Engineer: The target is a DUF2630 family protein from Nocardioides: MADDITDNDTRTELDRVEAQIADLRQTVRDLRAGLNDAGPTDPQDRSLVLSQAEEQEAIIGQLERRRDHLRDRLGPG

The starting design is a 79-residue minibinder: SDELFELLVRLAEKIARRYGATGMEAYRTPFGFLIAKIRADDELIIIQIQKGRAYIIFSDPEKPFLALTLEEVRELVAQ

Predicted complex (target, then binder):
Amino acid sequence: MADDITDNDTRTELDRVEAQIADLRQTVRDLRAGLNDAGPTDPQDRSLVLSQAEEQEAIIGQLERRRDHLRDRLGPG
Amino acid sequence: SDELFELLVRLAEKIARRYGATGMEAYRTPFGFLIAKIRADDELIIIQIQKGRAYIIFSDPEKPFLALTLEEVRELVAQ
């Protein structure tokens, strides 16, 4: 009973974390693609966009560590 | 909008007080994201508002990823 409730909460958070990782990865891809396509040409504006893409990549890394933590909590089986 | 940014700042201030922050900054990104960064000792706490939700992300992987609706945020900051 208690293990089932804990596993359900962990699986719910894991689903949300995985969904956010996927969403942010798409956002980063769109940001980087936009620089090559119709994005800003001014070096300062390009640097700002690159900096924000790098920040989102760092956030994805934090979420990936949380994801791995949650997977470990649930165990291999 | 200015209203969402104010909401971000109020949420960030509440979290900063809860965790004893030593630094806080909030800004808009060129892509419409709203971000706050809160430093508390060795912890970095990121609040990101996008697509009608607020996300709270801790650098400590043992702390939960939190996803809040804007209504939940409004309730939290009204306390």
């Amino acid at each position: 009973m208690a293990d089932d409730i804990t596993d359900n909460d962990t699986r719910t958070e894991l689903d949300r974390v995985e969904a956010q990782i996927a969403d942010l990865r798409q956002t980063v891809r769109d940001l980087r693609a936009g620089l090559n396509d119709a994005g800003p040409t001014d070096p300062q504006d390009r640097s700002l966009v690159l900096s924000q893409a790098e920040e989102q990549e760092a956030i994805i890394g934090q979420l990936e560590r949380r994801r791995d933590h949650l997977r470990d909590r649930l165990g291999p089986g | 909008s200015d209203e969402l940014f104010e909401l971000l700042v109020r949420l960030a201030e509440k979290i900063a007080r809860r965790y004893g922050a030593t630094g806080m900054e909030a800004y808009r990104t060129p892509f419409g994201f709203l971000i706050a960064k809160i430093r508390a000792d060795d912890e970095l706490i990121i609040i990101q508002i996008q697509k009608g939700r607020a996300y709270i992300i801790f650098s400590d992987p043992e702390k939960p990823f939190l996803a809040l609706t804007l209504e939940e945020v409004r309730e939290l900051v009204a306390q």

Where do they meet?

Analyst: The binder lays its strands and loops across the target's helices. The site mixes nonpolar target residues, including Leu31, Ile59 and Leu63, with polar ones such as Gln20, Glu55, Gln56 and Arg66. Every structure and binding verdict here is a prediction from a modelled interface, not a measurement.

Engineer: Call the best binder so far the parent sequence. Do its substitutions Gln48 to Glu, Pro61 to Gly and Phe65 to Tyr make it stronger or weaker?

Analyst: Much weaker, by prediction. Binder Gln48 hydrogen-bonds to target Gln56, while loop residues Pro61 and Phe65 rest against the helices. The variant has no reliable pose, so the cause is unclear.

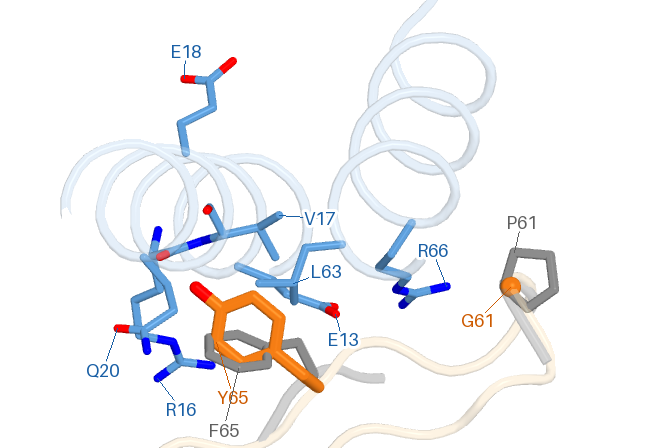
Phe65 to Tyr and Pro61 to Gly are overlaid on the parent's pose, with old side chains gray, new ones orange, and target Glu13, Arg16, Val17, Glu18, Gln20, Leu63 and Arg66 blue. Dashes in these pictures mark polar contacts in a single prediction; the text follows the consensus of the predictions, so the two can differ.

Engineer: After Pro61 to Trp and Phe65 to Val, how well does it bind?

Analyst: Far less well, the prediction says. Binder Pro61 sits against target Arg65, its backbone bonded to Arg66. Losing proline's rigidity might unsettle this loop, but no dependable pose confirms that.

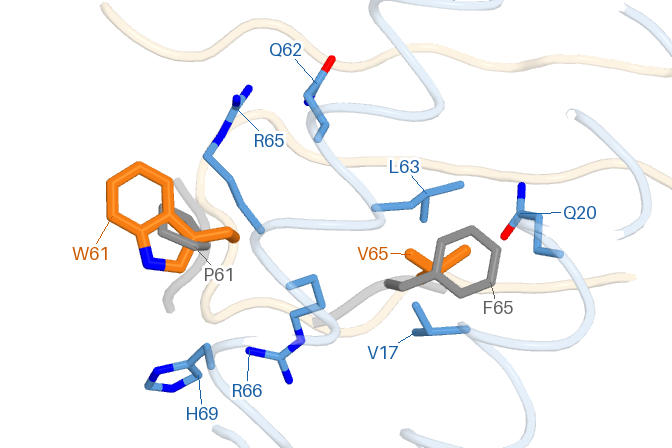
Phe65 to Val and Pro61 to Trp appear with target Val17, Leu63, Arg65 and Arg66.

Engineer: Any binding penalty from Ile46 to Glu and Phe65 to Leu?

Analyst: Yes, a large predicted one. Ile46, on the binder's third strand, lies against target Ile59. A carboxylate plausibly suits that nonpolar neighbour poorly, though the variant cannot be confidently placed.

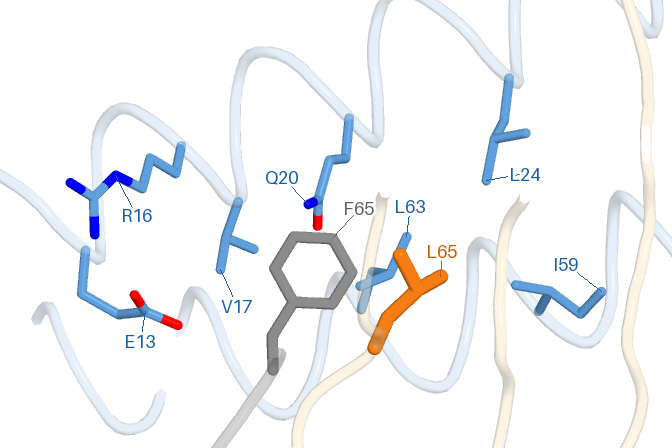
Phe65 to Leu appears with target Arg16, Val17, Gln20 and Leu63.

Engineer: True or false: with Ile46 to Val, Ile57 to Leu and Lys63 to Trp, binding stays about equal?

Analyst: False; predicted binding is far worse. The binder's two isoleucines meet target Ile59 and Leu63, and its Lys63 backbone bonds to target Arg66. The new side chains may fit poorly despite being hydrophobic, but their contacts are unresolved.

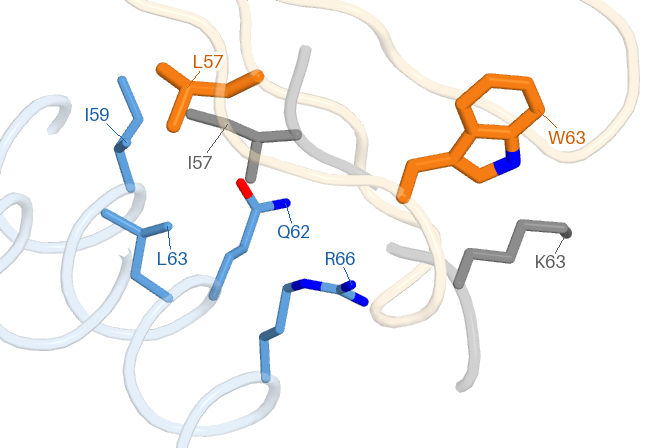
Ile57 to Leu and Lys63 to Trp appear with target Ile59, Gln62, Leu63 and Arg66.

Engineer: With Pro64 to Lys, Phe65 to Pro and Thr69 to Ser, does it bind less or more avidly?

Analyst: Far less avidly, as modelled. Binder Pro64 only grazes target Glu13 and Arg66, and binder Thr69 makes no lasting contact. Shifting a proline could reshape the loop, but no trustworthy pose emerges.

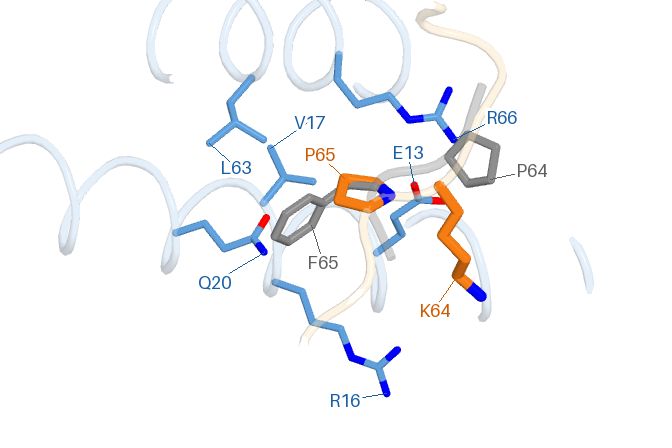
Phe65 to Pro and Pro64 to Lys appear with target Glu13, Val17, Leu63 and Arg66.

Engineer: Stronger or weaker with Ile57 to Gln, Phe58 to Tyr and Phe65 to Tyr?

Analyst: Weaker, by prediction. On the binder's fourth strand, Gln57 adds a hydrogen bond to target Ile59's backbone, and the Tyr58 backbone bonds to target Gln62. Binder Tyr65 keeps phenylalanine's contacts. However, binder Lys51 loses its salt bridge to target Asp23, and a polar glutamine against nonpolar residues may be costly.

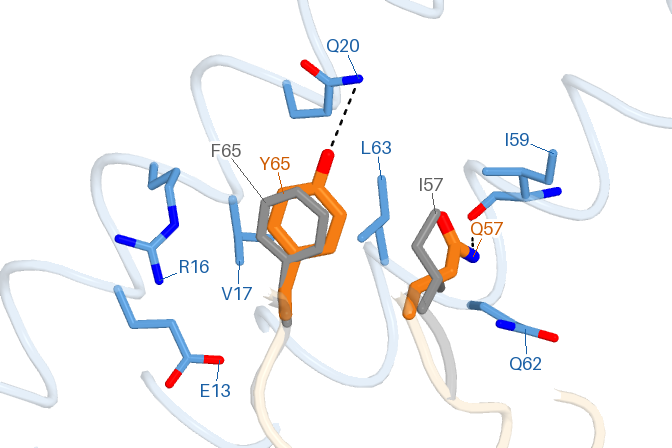
Phe65 to Tyr and Ile57 to Gln appear with target Gln20, Ile59, Gln62 and Leu63.

Engineer: How well does it bind after Gln50 to Asp, Pro61 to Lys and Lys63 to Met?

Analyst: It is expected to bind far less well. Binder Gln50 hydrogen-bonds to target Asp23, which could repel an aspartate, and the loop loses a proline. Without a reliable pose, both explanations remain guesses.

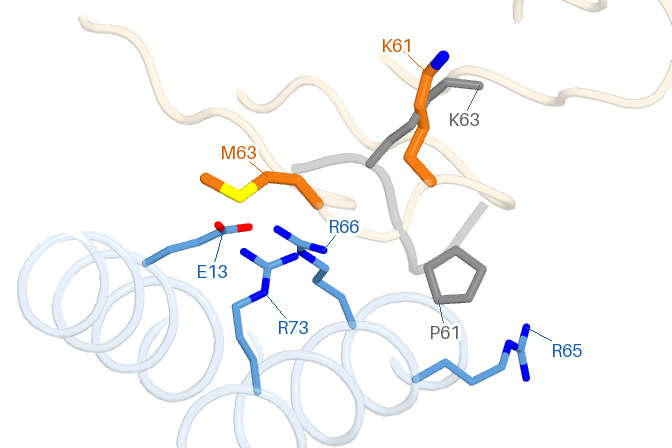
Pro61 to Lys and Lys63 to Met are overlaid on the parent's pose with target Glu13, Arg65, Arg66 and Arg73.

Engineer: Any penalty from Lys37 to Pro, Gln48 to Asp and Phe65 to Met?

Analyst: Yes, a large computed penalty. Lys37, on the binder's second strand, forms a salt bridge with target Glu55. Proline removes that charge and may disrupt the strand, although the variant's placement is uncertain.

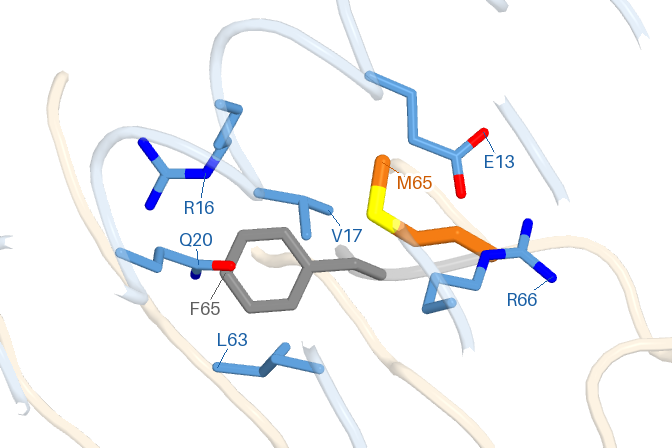
Phe65 to Met appears with target Arg16, Val17, Gln20 and Leu63.

Engineer: True or false: Ser59 to Gln with Phe65 to Ala leaves binding about equal?

Analyst: True, as predicted, so the parent sequence stays. Binder Ala65 gives up the ring's packing against target Arg16, Val17, Gln20 and Leu63, but its backbone bonds to Glu13 and Arg16. Binder Ala67 now leans on target Arg16, while binder Gln59 makes only glancing contact. The ring appears dispensable here.

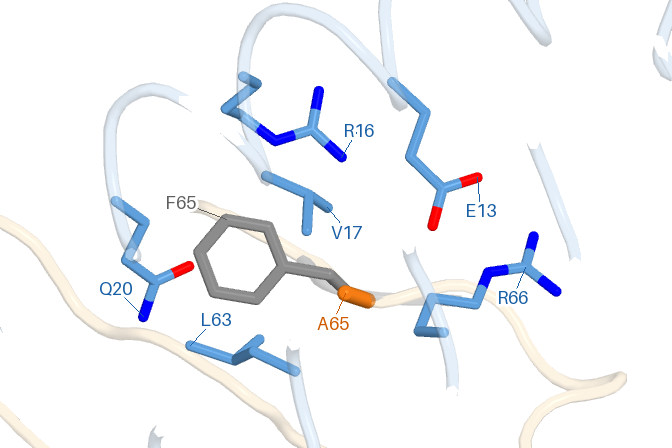
Phe65 to Ala appears with target Glu13, Arg16, Val17 and Gln20.

Engineer: Does it bind less or more avidly with Gln50 to His, Ile57 to Thr and Phe65 to Pro?

Analyst: More avidly, by prediction, and this becomes the parent sequence. Binder Thr57 keeps contact with target Leu63 and hydrogen-bonds to Gln62, a mixed patch that plausibly suits its methyl and hydroxyl. Binder Pro65 settles against target Leu63 and Arg66, and the binder's Leu44 backbone also bonds to target Gln62. The bonds to target Asp23 disappear. No substitution earns sole credit, and Pro65 fares badly with its earlier companions.

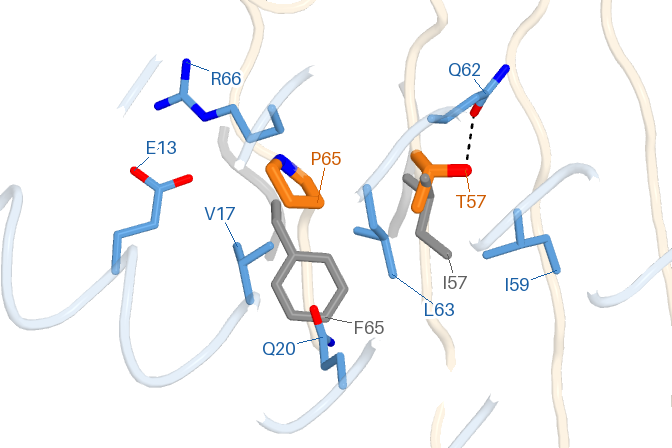
Phe65 to Pro and Ile57 to Thr appear with target Ile59, Gln62, Leu63 and Arg66.

Engineer: Stronger or weaker than this parent with Thr57 to Ala and Phe58 to His?

Analyst: Much weaker, as modelled. Both binder positions bond to target Gln62, Phe58 through its backbone. Alanine's lack of a hydroxyl may matter, but the new contacts cannot be established.

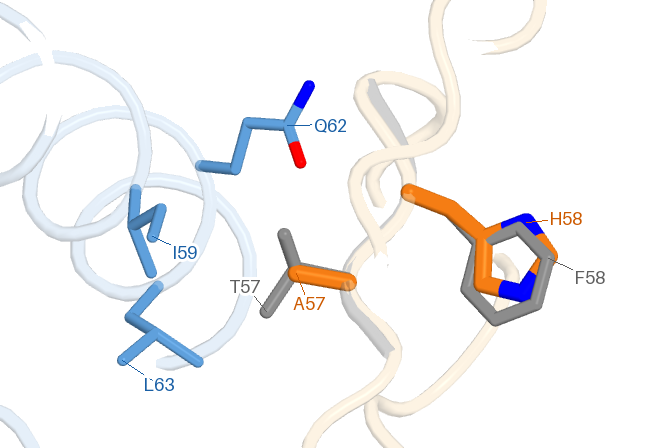
Thr57 to Ala and Phe58 to His are overlaid on the parent's pose with target Ile59, Gln62 and Leu63.

Engineer: After Phe31 to Leu, Leu44 to Glu and Thr57 to Val, how well does it bind?

Analyst: Far less well, by prediction. Binder Phe31 reaches from a loop to target Leu31, Val49 and Gln52, while the other two bond to target Gln62. Two patches may be disturbed at once, though no convincing pose shows it.

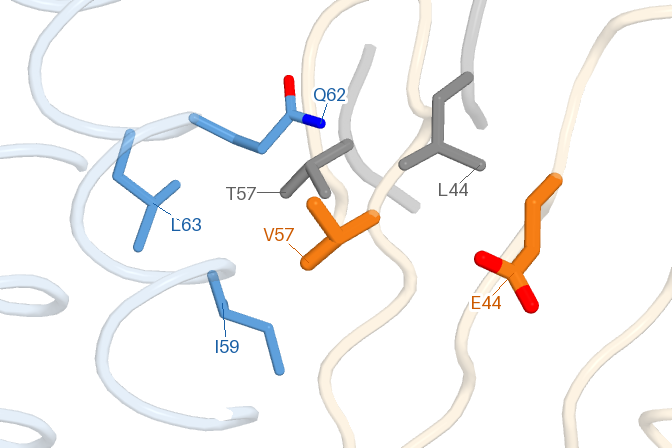
Thr57 to Val and Leu44 to Glu appear with target Ile59, Gln62 and Leu63.

Engineer: Any penalty from Phe33 to His, Leu44 to His and Gln48 to Ser?

Analyst: Yes, a large one is predicted. Binder Phe33 lies against target Gln52 and Gln56, and binder Gln48 bonds to the latter. Serine may be too short to reach, but the variant's arrangement is unresolved.

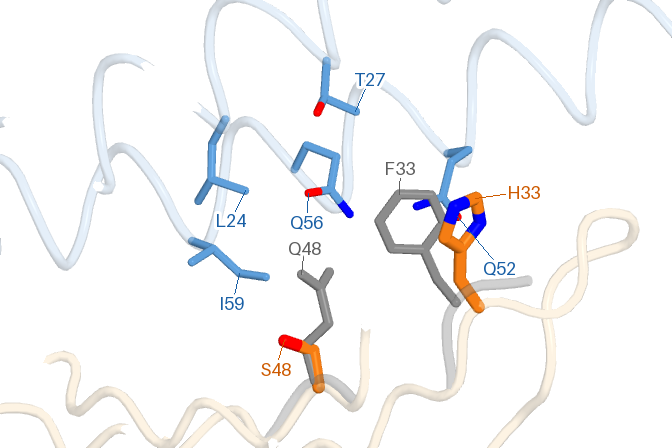
Phe33 to His and Gln48 to Ser are overlaid on the parent's pose with target Thr27, Gln52, Gln56 and Ile59.

Engineer: True or false: Tyr55 to Phe with Ala67 to Asp leaves binding about equal?

Analyst: False; predicted binding improves, and both carry forward. On the binder's fourth strand, Tyr55 contacts only target Gln20, whereas Phe55 also reaches Ile59 and Leu63. Dropping the hydroxyl may let the ring settle on that nonpolar patch. Binder Asp67, on the fifth strand, just brushes target Gln20.

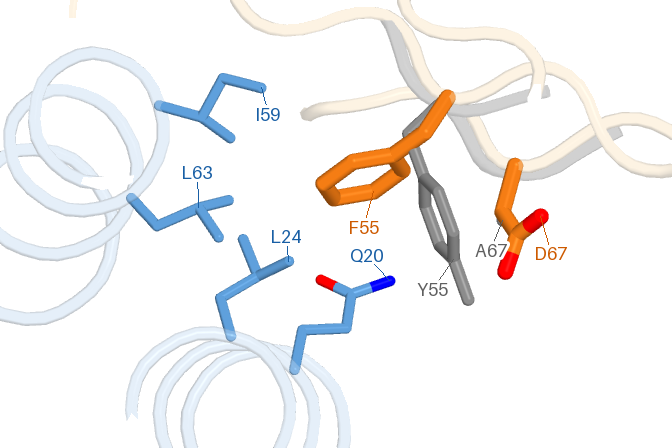
Tyr55 to Phe and Ala67 to Asp appear with target Gln20, Leu24, Ile59 and Leu63.

Engineer: With Phe55 to Tyr, Thr57 to Val and Pro65 to Phe, does it bind less or more avidly?

Analyst: Less avidly, as computed. Binder Phe65 recovers its original contacts, but Tyr55 loses target Ile59 and Leu63. Binder Val57 bonds to target Gln62 only through its backbone, and binder Leu44 and Ile46 let go of that glutamine. These losses may outweigh the restored loop contacts.

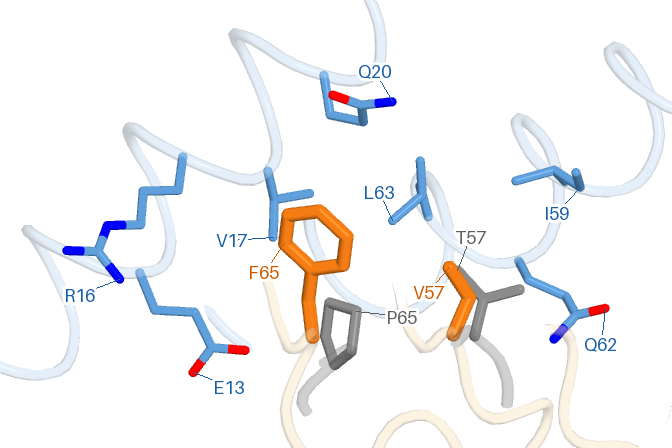
Pro65 to Phe and Thr57 to Val appear with target Val17, Gln20, Gln62 and Leu63.

Engineer: Stronger or weaker with Tyr19 to Glu, Phe55 to Leu and Phe58 to Arg?

Analyst: Stronger, by prediction, making this the parent sequence. In the binder, Glu19 sits on the first helix without steady target contact, Arg58 keeps the backbone bond to target Gln62, and Leu55 only skims the nonpolar patch. Binder Asp67 gains a hydrogen bond to target Gln20. That may help, but the contacts do not fully explain this round.

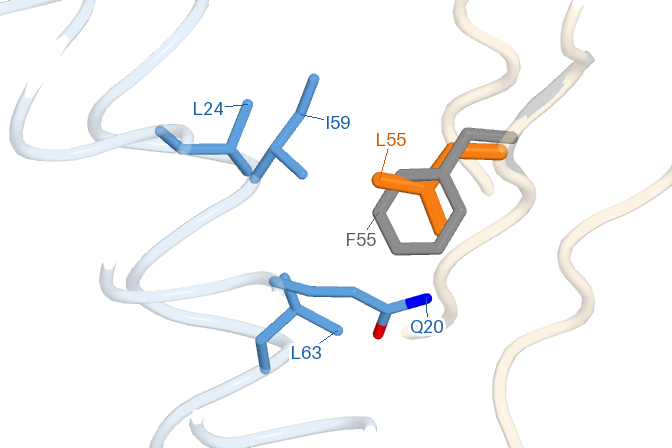
Phe55 to Leu appears with target Gln20, Leu24, Ile59 and Leu63.

Engineer: How well does it bind after Arg58 to Gly, Glu62 to Val and Asp67 to Thr?

Analyst: Less well, the prediction says. All three positions keep their hydrogen bonds, but binder Val62 lacks the loop glutamate's contact with target His69. Glycine may also loosen the fourth strand.

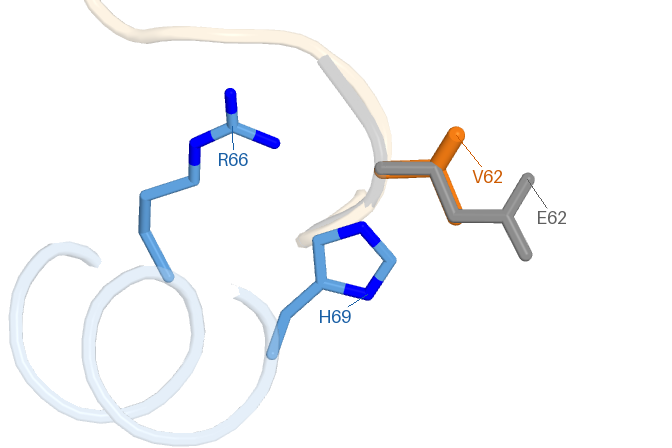
Glu62 to Val appears with target Arg66 and His69.

Engineer: Any penalty from Glu75 to Arg and Leu76 to Phe?

Analyst: Essentially none is predicted, and no bonus either, so the parent sequence stays. Both sit on the binder's second helix, with no sustained target contact before or after.

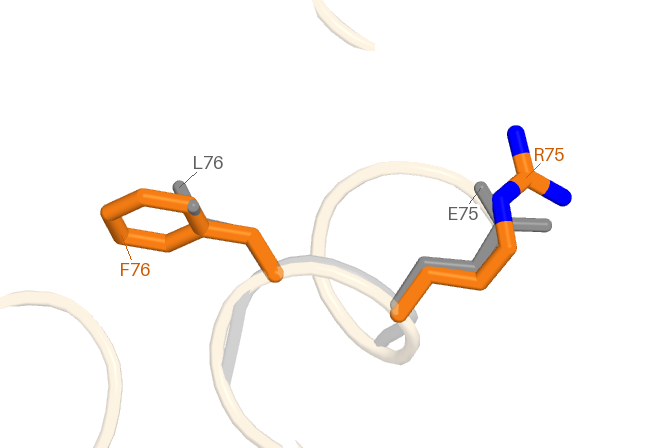
Glu75 to Arg and Leu76 to Phe appear with no target residue close enough to draw.

Engineer: Which design is best overall?

Analyst: The one from round sixteen, predicted to bind far better than the start, with a confidently modelled interface. It carries Tyr19 to Glu, Gln50 to His, Tyr55 to Leu, Ile57 to Thr, Phe58 to Arg, Phe65 to Pro and Ala67 to Asp.

Its sequence is: SDELFELLVRLAEKIARREGATGMEAYRTPFGFLIAKIRADDELIIIQIHKGRALITRSDPEKPPLDLTLEEVRELVAQ

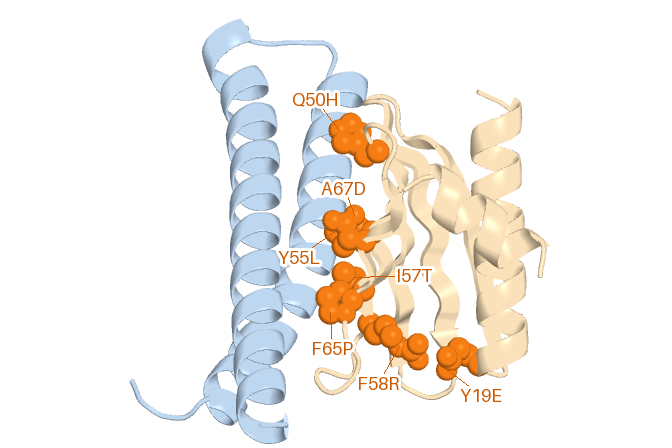
The final complex shows the target in pale blue and the binder in pale orange, with side chains that differ from the start as orange spheres.

Engineer: What does this target want from a binder?

Analyst: The predictions favor nonpolar contact on target Ile59 and Leu63, bordered by hydrogen bonds, especially to Gln62. The binder supplies these through hydrophobic Ile46, small hydroxyl-bearing Thr57, compact Pro65 and the backbones at 44 and 58. At binder position 55, the favored designs carry Phe or Leu rather than Tyr.

They also keep the binder's aromatic Phe31 and Phe33 against target Gln52, and its Pro61 and Glu62 against target Arg65, Arg66 and His69. Polar partners complete the interface: binder Tyr27 and Lys37 for target Glu55, binder Gln48 for target Gln56, and binder Asp67 for target Gln20.

The predictions disfavor variants with acids at binder positions 44, 46, 48 or 50, proline at 37, or a replacement for Pro61 or Thr57. Every round changes several residues, so these preferences are inferences from combinations.